# An antibody Fv against a KTSC domain protein, one mutant at a time

Our target was a KTSC domain-containing protein from Comamonadaceae: MPKTYAAPQDFSEEEYVAIPMTPVESNQVAAVGYDAARRTLSVTFTRGTGAIYQYPNCDAKLHADFMAAESKGKYFGAHVKALPFKKFKAPVAA

Our starting binder was an antibody Fv: VH: EVQLVQSGAEVKKPGASVKVSCKASGYTLTDDNMHWVRQAPGQGLEWIGYIYPYNGRTTYRRKFQGRVTMTADTSTSTVYMELSSLRSEDTAVYYCARENYDIFTDGHFGYWGQGTLVTVSS VL: DVQVTQSPSSLSASVGDRVTITCRSSQSLSDDFSPNGLSWYLHKPGKAPQLLIYEASNRFSGVPDRFSGSGSGTDFTLTISSLQPEDFATYYCQQDLKLPWTFGQGTKVEIK

Modelled complex:
Amino acid sequence: MPKTYAAPQDFSEEEYVAIPMTPVESNQVAAVGYDAARRTLSVTFTRGTGAIYQYPNCDAKLHADFMAAESKGKYFGAHVKALPFKKFKAPVAA
Amino acid sequence: EVQLVQSGAEVKKPGASVKVSCKASGYTLTDDNMHWVRQAPGQGLEWIGYIYPYNGRTTYRRKFQGRVTMTADTSTSTVYMELSSLRSEDTAVYYCARENYDIFTDGHFGYWGQGTLVTVSS
Amino acid sequence: DVQVTQSPSSLSASVGDRVTITCRSSQSLSDDFSPNGLSWYLHKPGKAPQLLIYEASNRFSGVPDRFSGSGSGTDFTLTISSLQPEDFATYYCQQDLKLPWTFGQGTKVEIK
Repeated sequence: MPKTYAAPQDFSEEEYVAIPMTPVESNQVAAVGYDAARRTLSVTFTRGTGAIYQYPNCDAKLHADFMAAESKGKYFGAHVKALPFKKFKAPVAA
Repeated sequence: EVQLVQSGAEVKKPGASVKVSCKASGYTLTDDNMHWVRQAPGQGLEWIGYIYPYNGRTTYRRKFQGRVTMTADTSTSTVYMELSSLRSEDTAVYYCARENYDIFTDGHFGYWGQGTLVTVSS
Repeated sequence: DVQVTQSPSSLSASVGDRVTITCRSSQSLSDDFSPNGLSWYLHKPGKAPQLLIYEASNRFSGVPDRFSGSGSGTDFTLTISSLQPEDFATYYCQQDLKLPWTFGQGTKVEIK
């Protein structure tokens, strides 16, 4: 059964609060960061606009499992993709 | 409603350059990549490249590298594609197309400009 | 480059006919994020292409339900269940797995 079209999620109007990110080796995931105080996972991807996706309400175990996964793309698809997120434009270098 | 309005038809001689514009309305230009696709007479569609207007990043198909330049003017919500060193085989209708990208649904073009015919005659 | 090849190159049909167009990719179009990165477009002379189907089977906004897509991996099909007068056009498949994005050579659907 064909799915109906879902419009892409808009960029958040909230102020972007950066989370330091580390490049990872993956065909799909470019970088990952985690802020334990905010319980927020930050992810960027190799395709698209370079937008930053911040996933609130993620615990340290989810982040640790993500970083330990043999395939970060498969882990993301199975465990992170469906979670609520806010989308931000990457800061333009000053 | 999303609209992409392109500049008018051009007739050029071999060796010249052409610059085609694509004015966007109904969405924020800096949200998405803008692609260019062409169709030569009697041929199928051929992807040329894209620009991300937010930061000016471009990616071009290898065969056009060195001859194509894409730019954006965010103040007028307009992107441009300039193709230099024109040859007769560059005669085509040139389309701008907005990429409908998200990590869940990507790589397809839901909104296109009306097309700009560029004729290169010897 | 990933190549996509359509069949047939052209066909003649009458209003009300069921039409099937196939697209074969030189490699699987699945990835971890977007399985079956294949789209179908309708193109009429003098008009912009119109997106019909994305991700092999998803109908784009405003597309009539007589258009459906199926397939996975390397083999894909566009079906028009009951051809209407406005459906006489050229149809293109397009892959979005790897740059450069590539289109099939087109299938022209003509009135019989």

Numbering runs sequentially along each chain, and binder residues are marked VH or VL. Nothing here was tested at the bench: every structure and every effect on binding came from a model.

Let's begin with the site. Target Phe45, Tyr53 and Phe76 formed an aromatic patch, covered by VH Ile103 and VL Phe33. Nearby, target Arg47 made salt bridges with VH Asp106, VL Asp31 and VL Asp96. Toward the target's C-terminus, its Lys89 met VH Thr30, Asp31 and Tyr54.

## VH p.Tyr54Leu, VH p.Ile103Asp and VL p.Phe33His

Predicted target engagement was sharply reduced relative to the start. VH Tyr54 had rested against target Lys89 and Val92, while the other two residues covered the aromatic patch. The mutant could not be placed reliably. Burying a carboxylate among aromatic rings may have been costly, but we cannot single out one substitution.

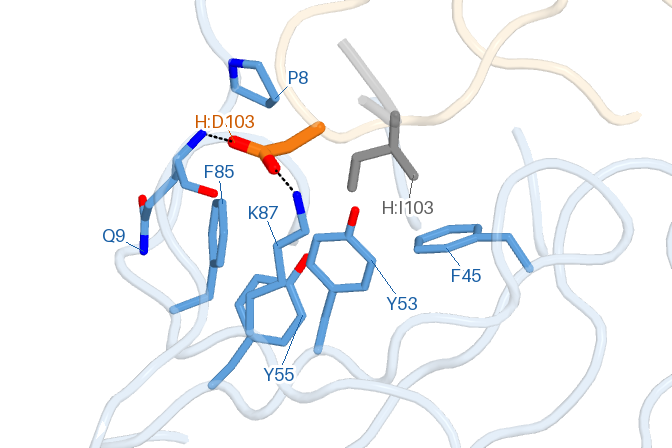
VH p.Ile103Asp near target Phe45 and Tyr53, with the old side chain gray, the new one orange and target residues blue. The close-ups each come from a single predicted structure, whose polar contacts are dashed; the text goes by what most predictions agree on, which may be fewer bonds.

## VH p.Asp31Tyr

Modelled binding deteriorated badly. In CDR-H1, the aspartate had touched target Phe11 and formed a salt bridge with target Lys89. Tyrosine is bulkier and uncharged, so losing that pairing was a plausible cause, although the new geometry was uncertain.

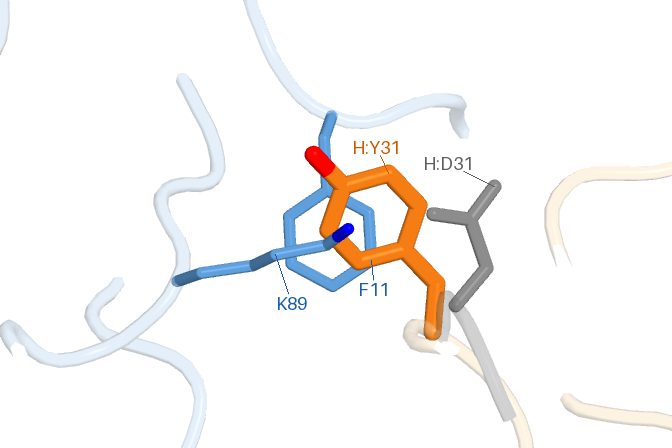
VH p.Asp31Tyr laid onto the earlier design's pose, beside target Phe11 and Lys89.

## VH p.Tyr54Phe, VL p.Asp32Gln and VL p.Phe33Tyr

Predicted affinity for this mutant went down. VL Asp32 had hydrogen-bonded to the backbone of target Lys74, and VL Phe33 had nestled against target Phe45 and Phe76. The substitutions removed a charge, added a hydroxyl at the aromatic patch and took one from VH Tyr54. Without a dependable structure, their roles stayed unresolved.

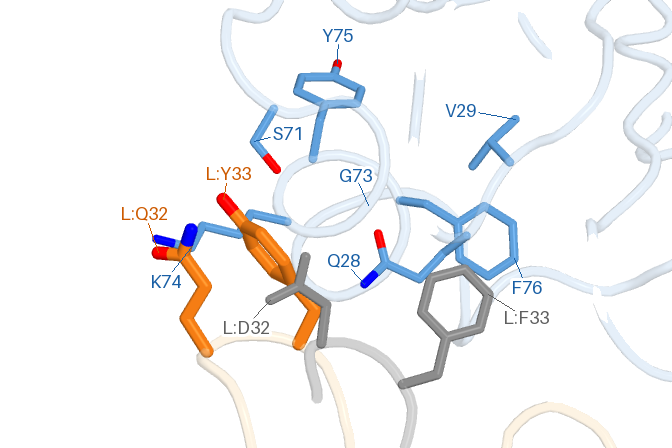
VL p.Phe33Tyr and p.Asp32Gln laid onto the earlier design's pose, near target Gln28, Lys74 and Phe76.

## VH p.Thr30Glu

This substitution reduced computed engagement relative to the best design so far, still the start. Threonine had hydrogen-bonded to target Lys89. You might expect glutamate to suit a lysine, but no trustworthy arrangement emerged; perhaps the longer side chain fitted poorly.

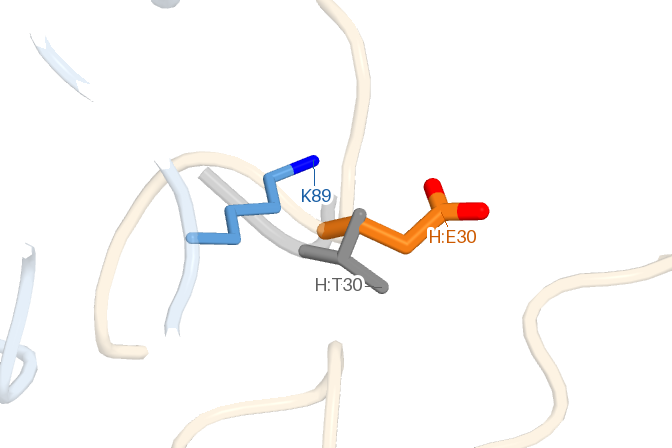
VH p.Thr30Glu beside target Lys89.

## VH p.Asn33Ser

Binding was predicted to deteriorate. This CDR-H1 asparagine had only grazed target Gly48 and Thr49, and the mutant's placement was uncertain. Such faint contacts did not explain the loss.

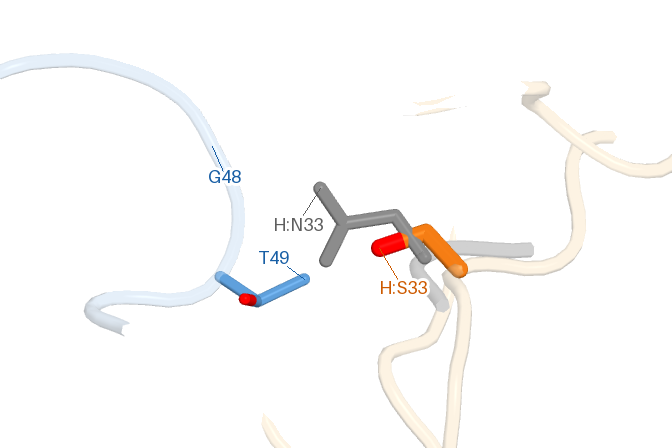
VH p.Asn33Ser near target Gly48 and Thr49.

## VH p.Tyr101Phe

Predicted affinity stayed about the same. Both rings lay against target Arg47 and Gly48, suggesting that the hydroxyl at this CDR-H3 position contributed little here. The substitution was not kept.

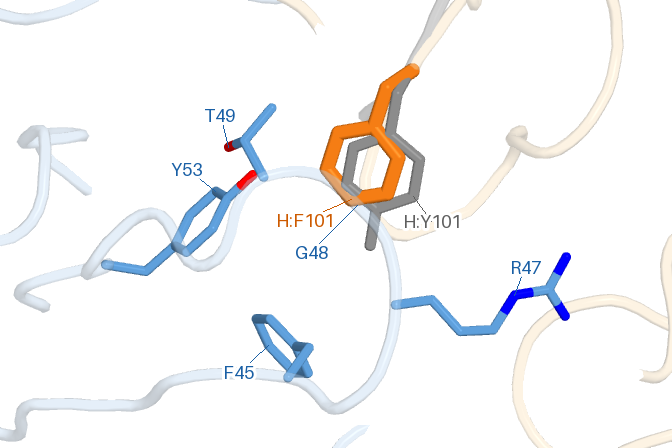
VH p.Tyr101Phe with target Arg47, Gly48 and Tyr53.

## VH p.Thr30Ala, VH p.Asp31Val and VL p.Ser61Trp

Modelled engagement fell far below that of the best design so far. The VH substitutions removed both polar partners of target Lys89, while tryptophan added bulk where VL Ser61 had met target Tyr5. No reliable complex emerged, so their effects could not be separated.

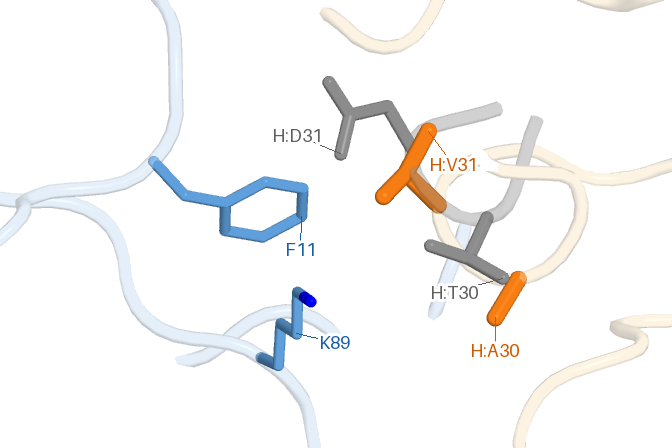
VH p.Asp31Val and p.Thr30Ala near target Phe11 and Lys89.

## VH p.Asp31Val, VH p.Asp102Tyr and VL p.Asn58Gln

Computed binding deteriorated severely. VH Asp102 had leaned on target Pro8, and VL Asn58 had just brushed target Lys3. The new contacts were uncertain, but valine could not preserve the salt bridge to target Lys89. That echoed VH p.Asp31Tyr, though the companion substitutions may also have mattered.

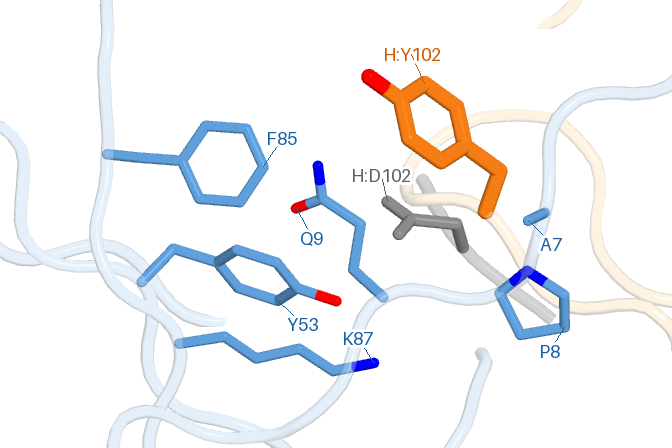
VH p.Asp102Tyr among target Pro8, Tyr53 and Lys87.

## VH p.Tyr54Gly

Predicted affinity was roughly unchanged. Removing this CDR-H2 ring gave up its contacts with target Lys89 and Val92, and VH Asp106 lost its salt bridge to target Arg47. Meanwhile, VH Asp102 and Phe104 reached target Gln9, which may have compensated. The start remained the best design so far.

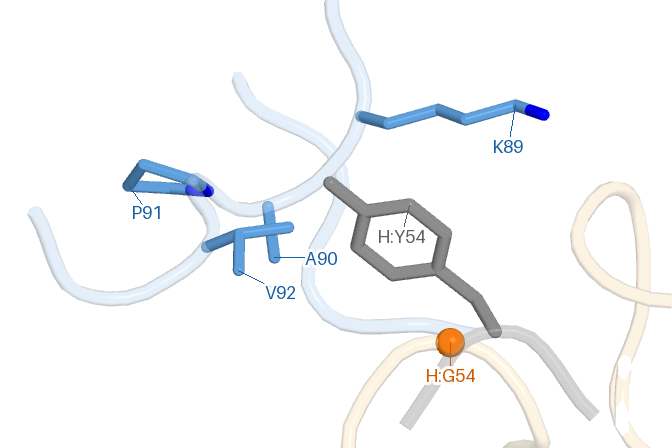
VH p.Tyr54Gly beside target Lys89 and Val92.

## VH p.His108Val

Predicted engagement improved, and this mutant became the best design so far. The CDR-H3 histidine had scarcely reached target Tyr5, and valine made no persistent target contact, so direct contacts did not explain the gain. An effect on loop shape was one possibility.

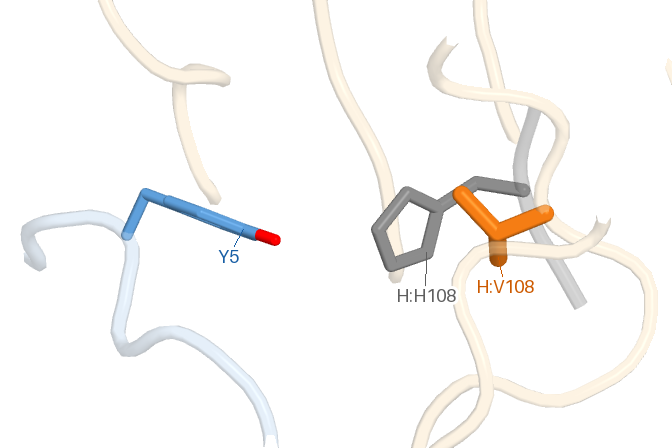
VH p.His108Val near target Tyr5.

## VH p.Asp32His, VH p.Tyr101Asp and VL p.Ser34Leu

Modelled binding improved greatly. In the design carrying VH Val108, VH Tyr101 had lain against target Gly48, Thr49 and Ala51 and hydrogen-bonded to target Tyr53. Aspartate instead touched target Pro8 and formed a salt bridge with target Lys87.

Its neighbours changed partners too. VH Asp102 gained a hydrogen bond to target Thr49, and VH Asp106 gained one to the backbone of target Gly48. In exchange, VH Asn100, Asp102 and Ile103 lost contacts with target Tyr5, Pro8 and Phe76, respectively.

VH position 32 only skimmed target Thr49 before and after, while VL Leu34 picked up a faint contact with target Arg47. The new salt bridge was therefore an attractive explanation, but no mutant isolated it. All three substitutions were carried forward.

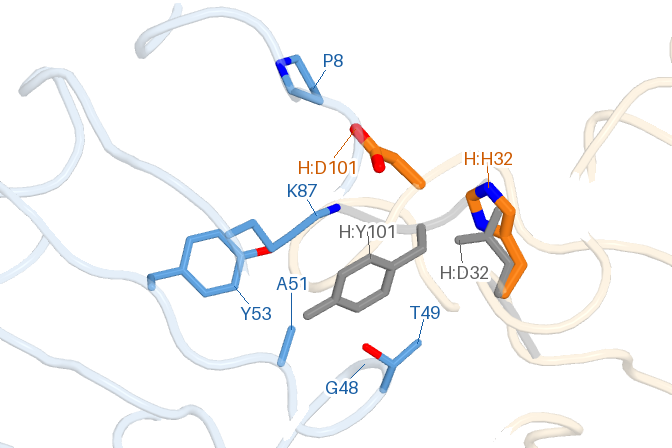
VH p.Tyr101Asp and p.Asp32His with target Pro8, Thr49, Tyr53 and Lys87.

## VH p.Tyr54Leu, VH p.Asp101Asn and VH p.Phe104Trp

Computed engagement was reduced relative to the best design so far. VH Leu54 preserved the contacts with target Lys89 and Val92, and VH Trp104 kept target Lys81 but lost target Tyr5. Neutral VH Asn101 gave up the salt bridge to target Lys87 and settled against target Thr49.

Elsewhere, VH Asp102 traded target Thr49 for Pro8 and Gln9, VH Ile103 regained target Phe76, and VL Asp96 lost its salt bridge to target Arg47. The lost charge pairs may have outweighed the gains.

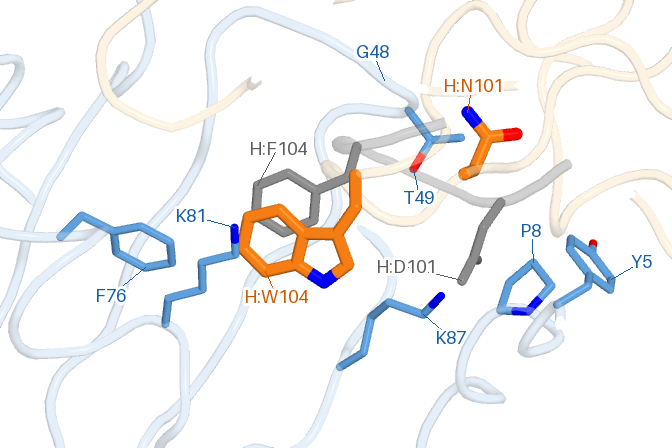
VH p.Asp101Asn and p.Phe104Trp with target Tyr5, Thr49, Lys81 and Lys87.

## VH p.Asn33Tyr

Predicted affinity went down steeply. By now, the asparagine was hydrogen-bonding to the backbone of target Gly48. The mutant yielded no convincing structure, but since smaller serine had also fared worse, asparagine's particular size and amide group probably suited this spot.

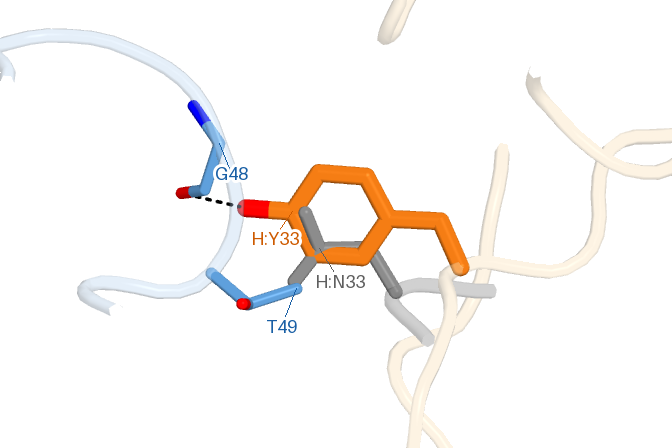
VH p.Asn33Tyr near target Gly48 and Thr49.

## VH p.Tyr54Ser

Modelled engagement was greatly reduced. Serine did not maintain the ring's contacts with target Lys89 and Val92, and VL Asp32 lost a hydrogen bond to target Ser71. Remember, though, that glycine had been tolerated in the starting design. The ring's value may have depended on the surrounding interface; lost packing alone could not explain both results.

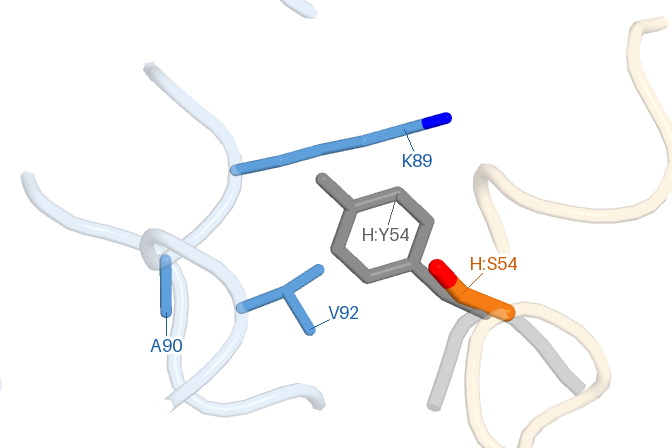
VH p.Tyr54Ser beside target Lys89, Ala90 and Val92.

## VH p.Asp31Met, VH p.Asp101Ile and VL p.Asp32Leu

Binding was predicted to deteriorate drastically. Hydrophobic side chains replaced the VH aspartates paired with target Lys89 and Lys87, along with the VL aspartate that met target Ser71 and Lys74. The bound arrangement was unclear, but stripping acids from a surface facing lysines offered a reasonable explanation.

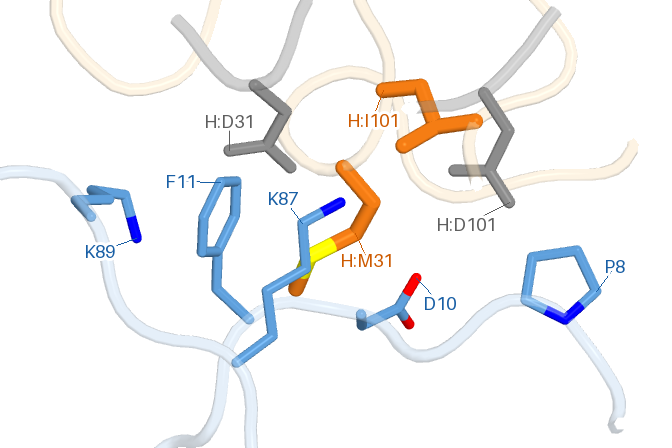
VH p.Asp101Ile and p.Asp31Met with target Pro8, Phe11, Lys87 and Lys89.

## What this target wanted

The best design overall carried VH p.Asp32His, VH p.Tyr101Asp, VH p.His108Val and VL p.Ser34Leu: VH: EVQLVQSGAEVKKPGASVKVSCKASGYTLTDHNMHWVRQAPGQGLEWIGYIYPYNGRTTYRRKFQGRVTMTADTSTSTVYMELSSLRSEDTAVYYCARENDDIFTDGVFGYWGQGTLVTVSS VL: DVQVTQSPSSLSASVGDRVTITCRSSQSLSDDFLPNGLSWYLHKPGKAPQLLIYEASNRFSGVPDRFSGSGSGTDFTLTISSLQPEDFATYYCQQDLKLPWTFGQGTKVEIK

Its predicted binding was far better than the start's, with moderate confidence in the modelled interface.

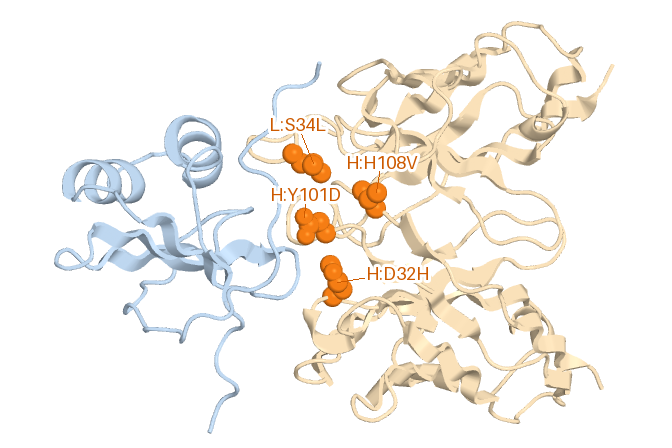
The whole final complex, with the target pale blue, the binder pale orange and side chains that differ from the start as orange spheres.

So what should you take away? The predictions favored aspartates facing the target's positive charges: VH Asp31 at Lys89, VH Asp101 at Lys87, and VH Asp106 and VL Asp96 at Arg47. The favored design also kept hydrophobic VH Ile103 and VL Phe33 on the aromatic patch, though neither was varied alone.

Around those contacts, the predictions preferred the hydrogen-bonding side chains of VH Thr30 and Asn33, valine over histidine at VH position 108 and, in the final background, tyrosine over serine at VH position 54. They argued against resizing VH Asn33 or swapping VH Thr30 for glutamate, and most consistently against removing the acid at VH position 31: every mutant lacking it was predicted to bind far worse.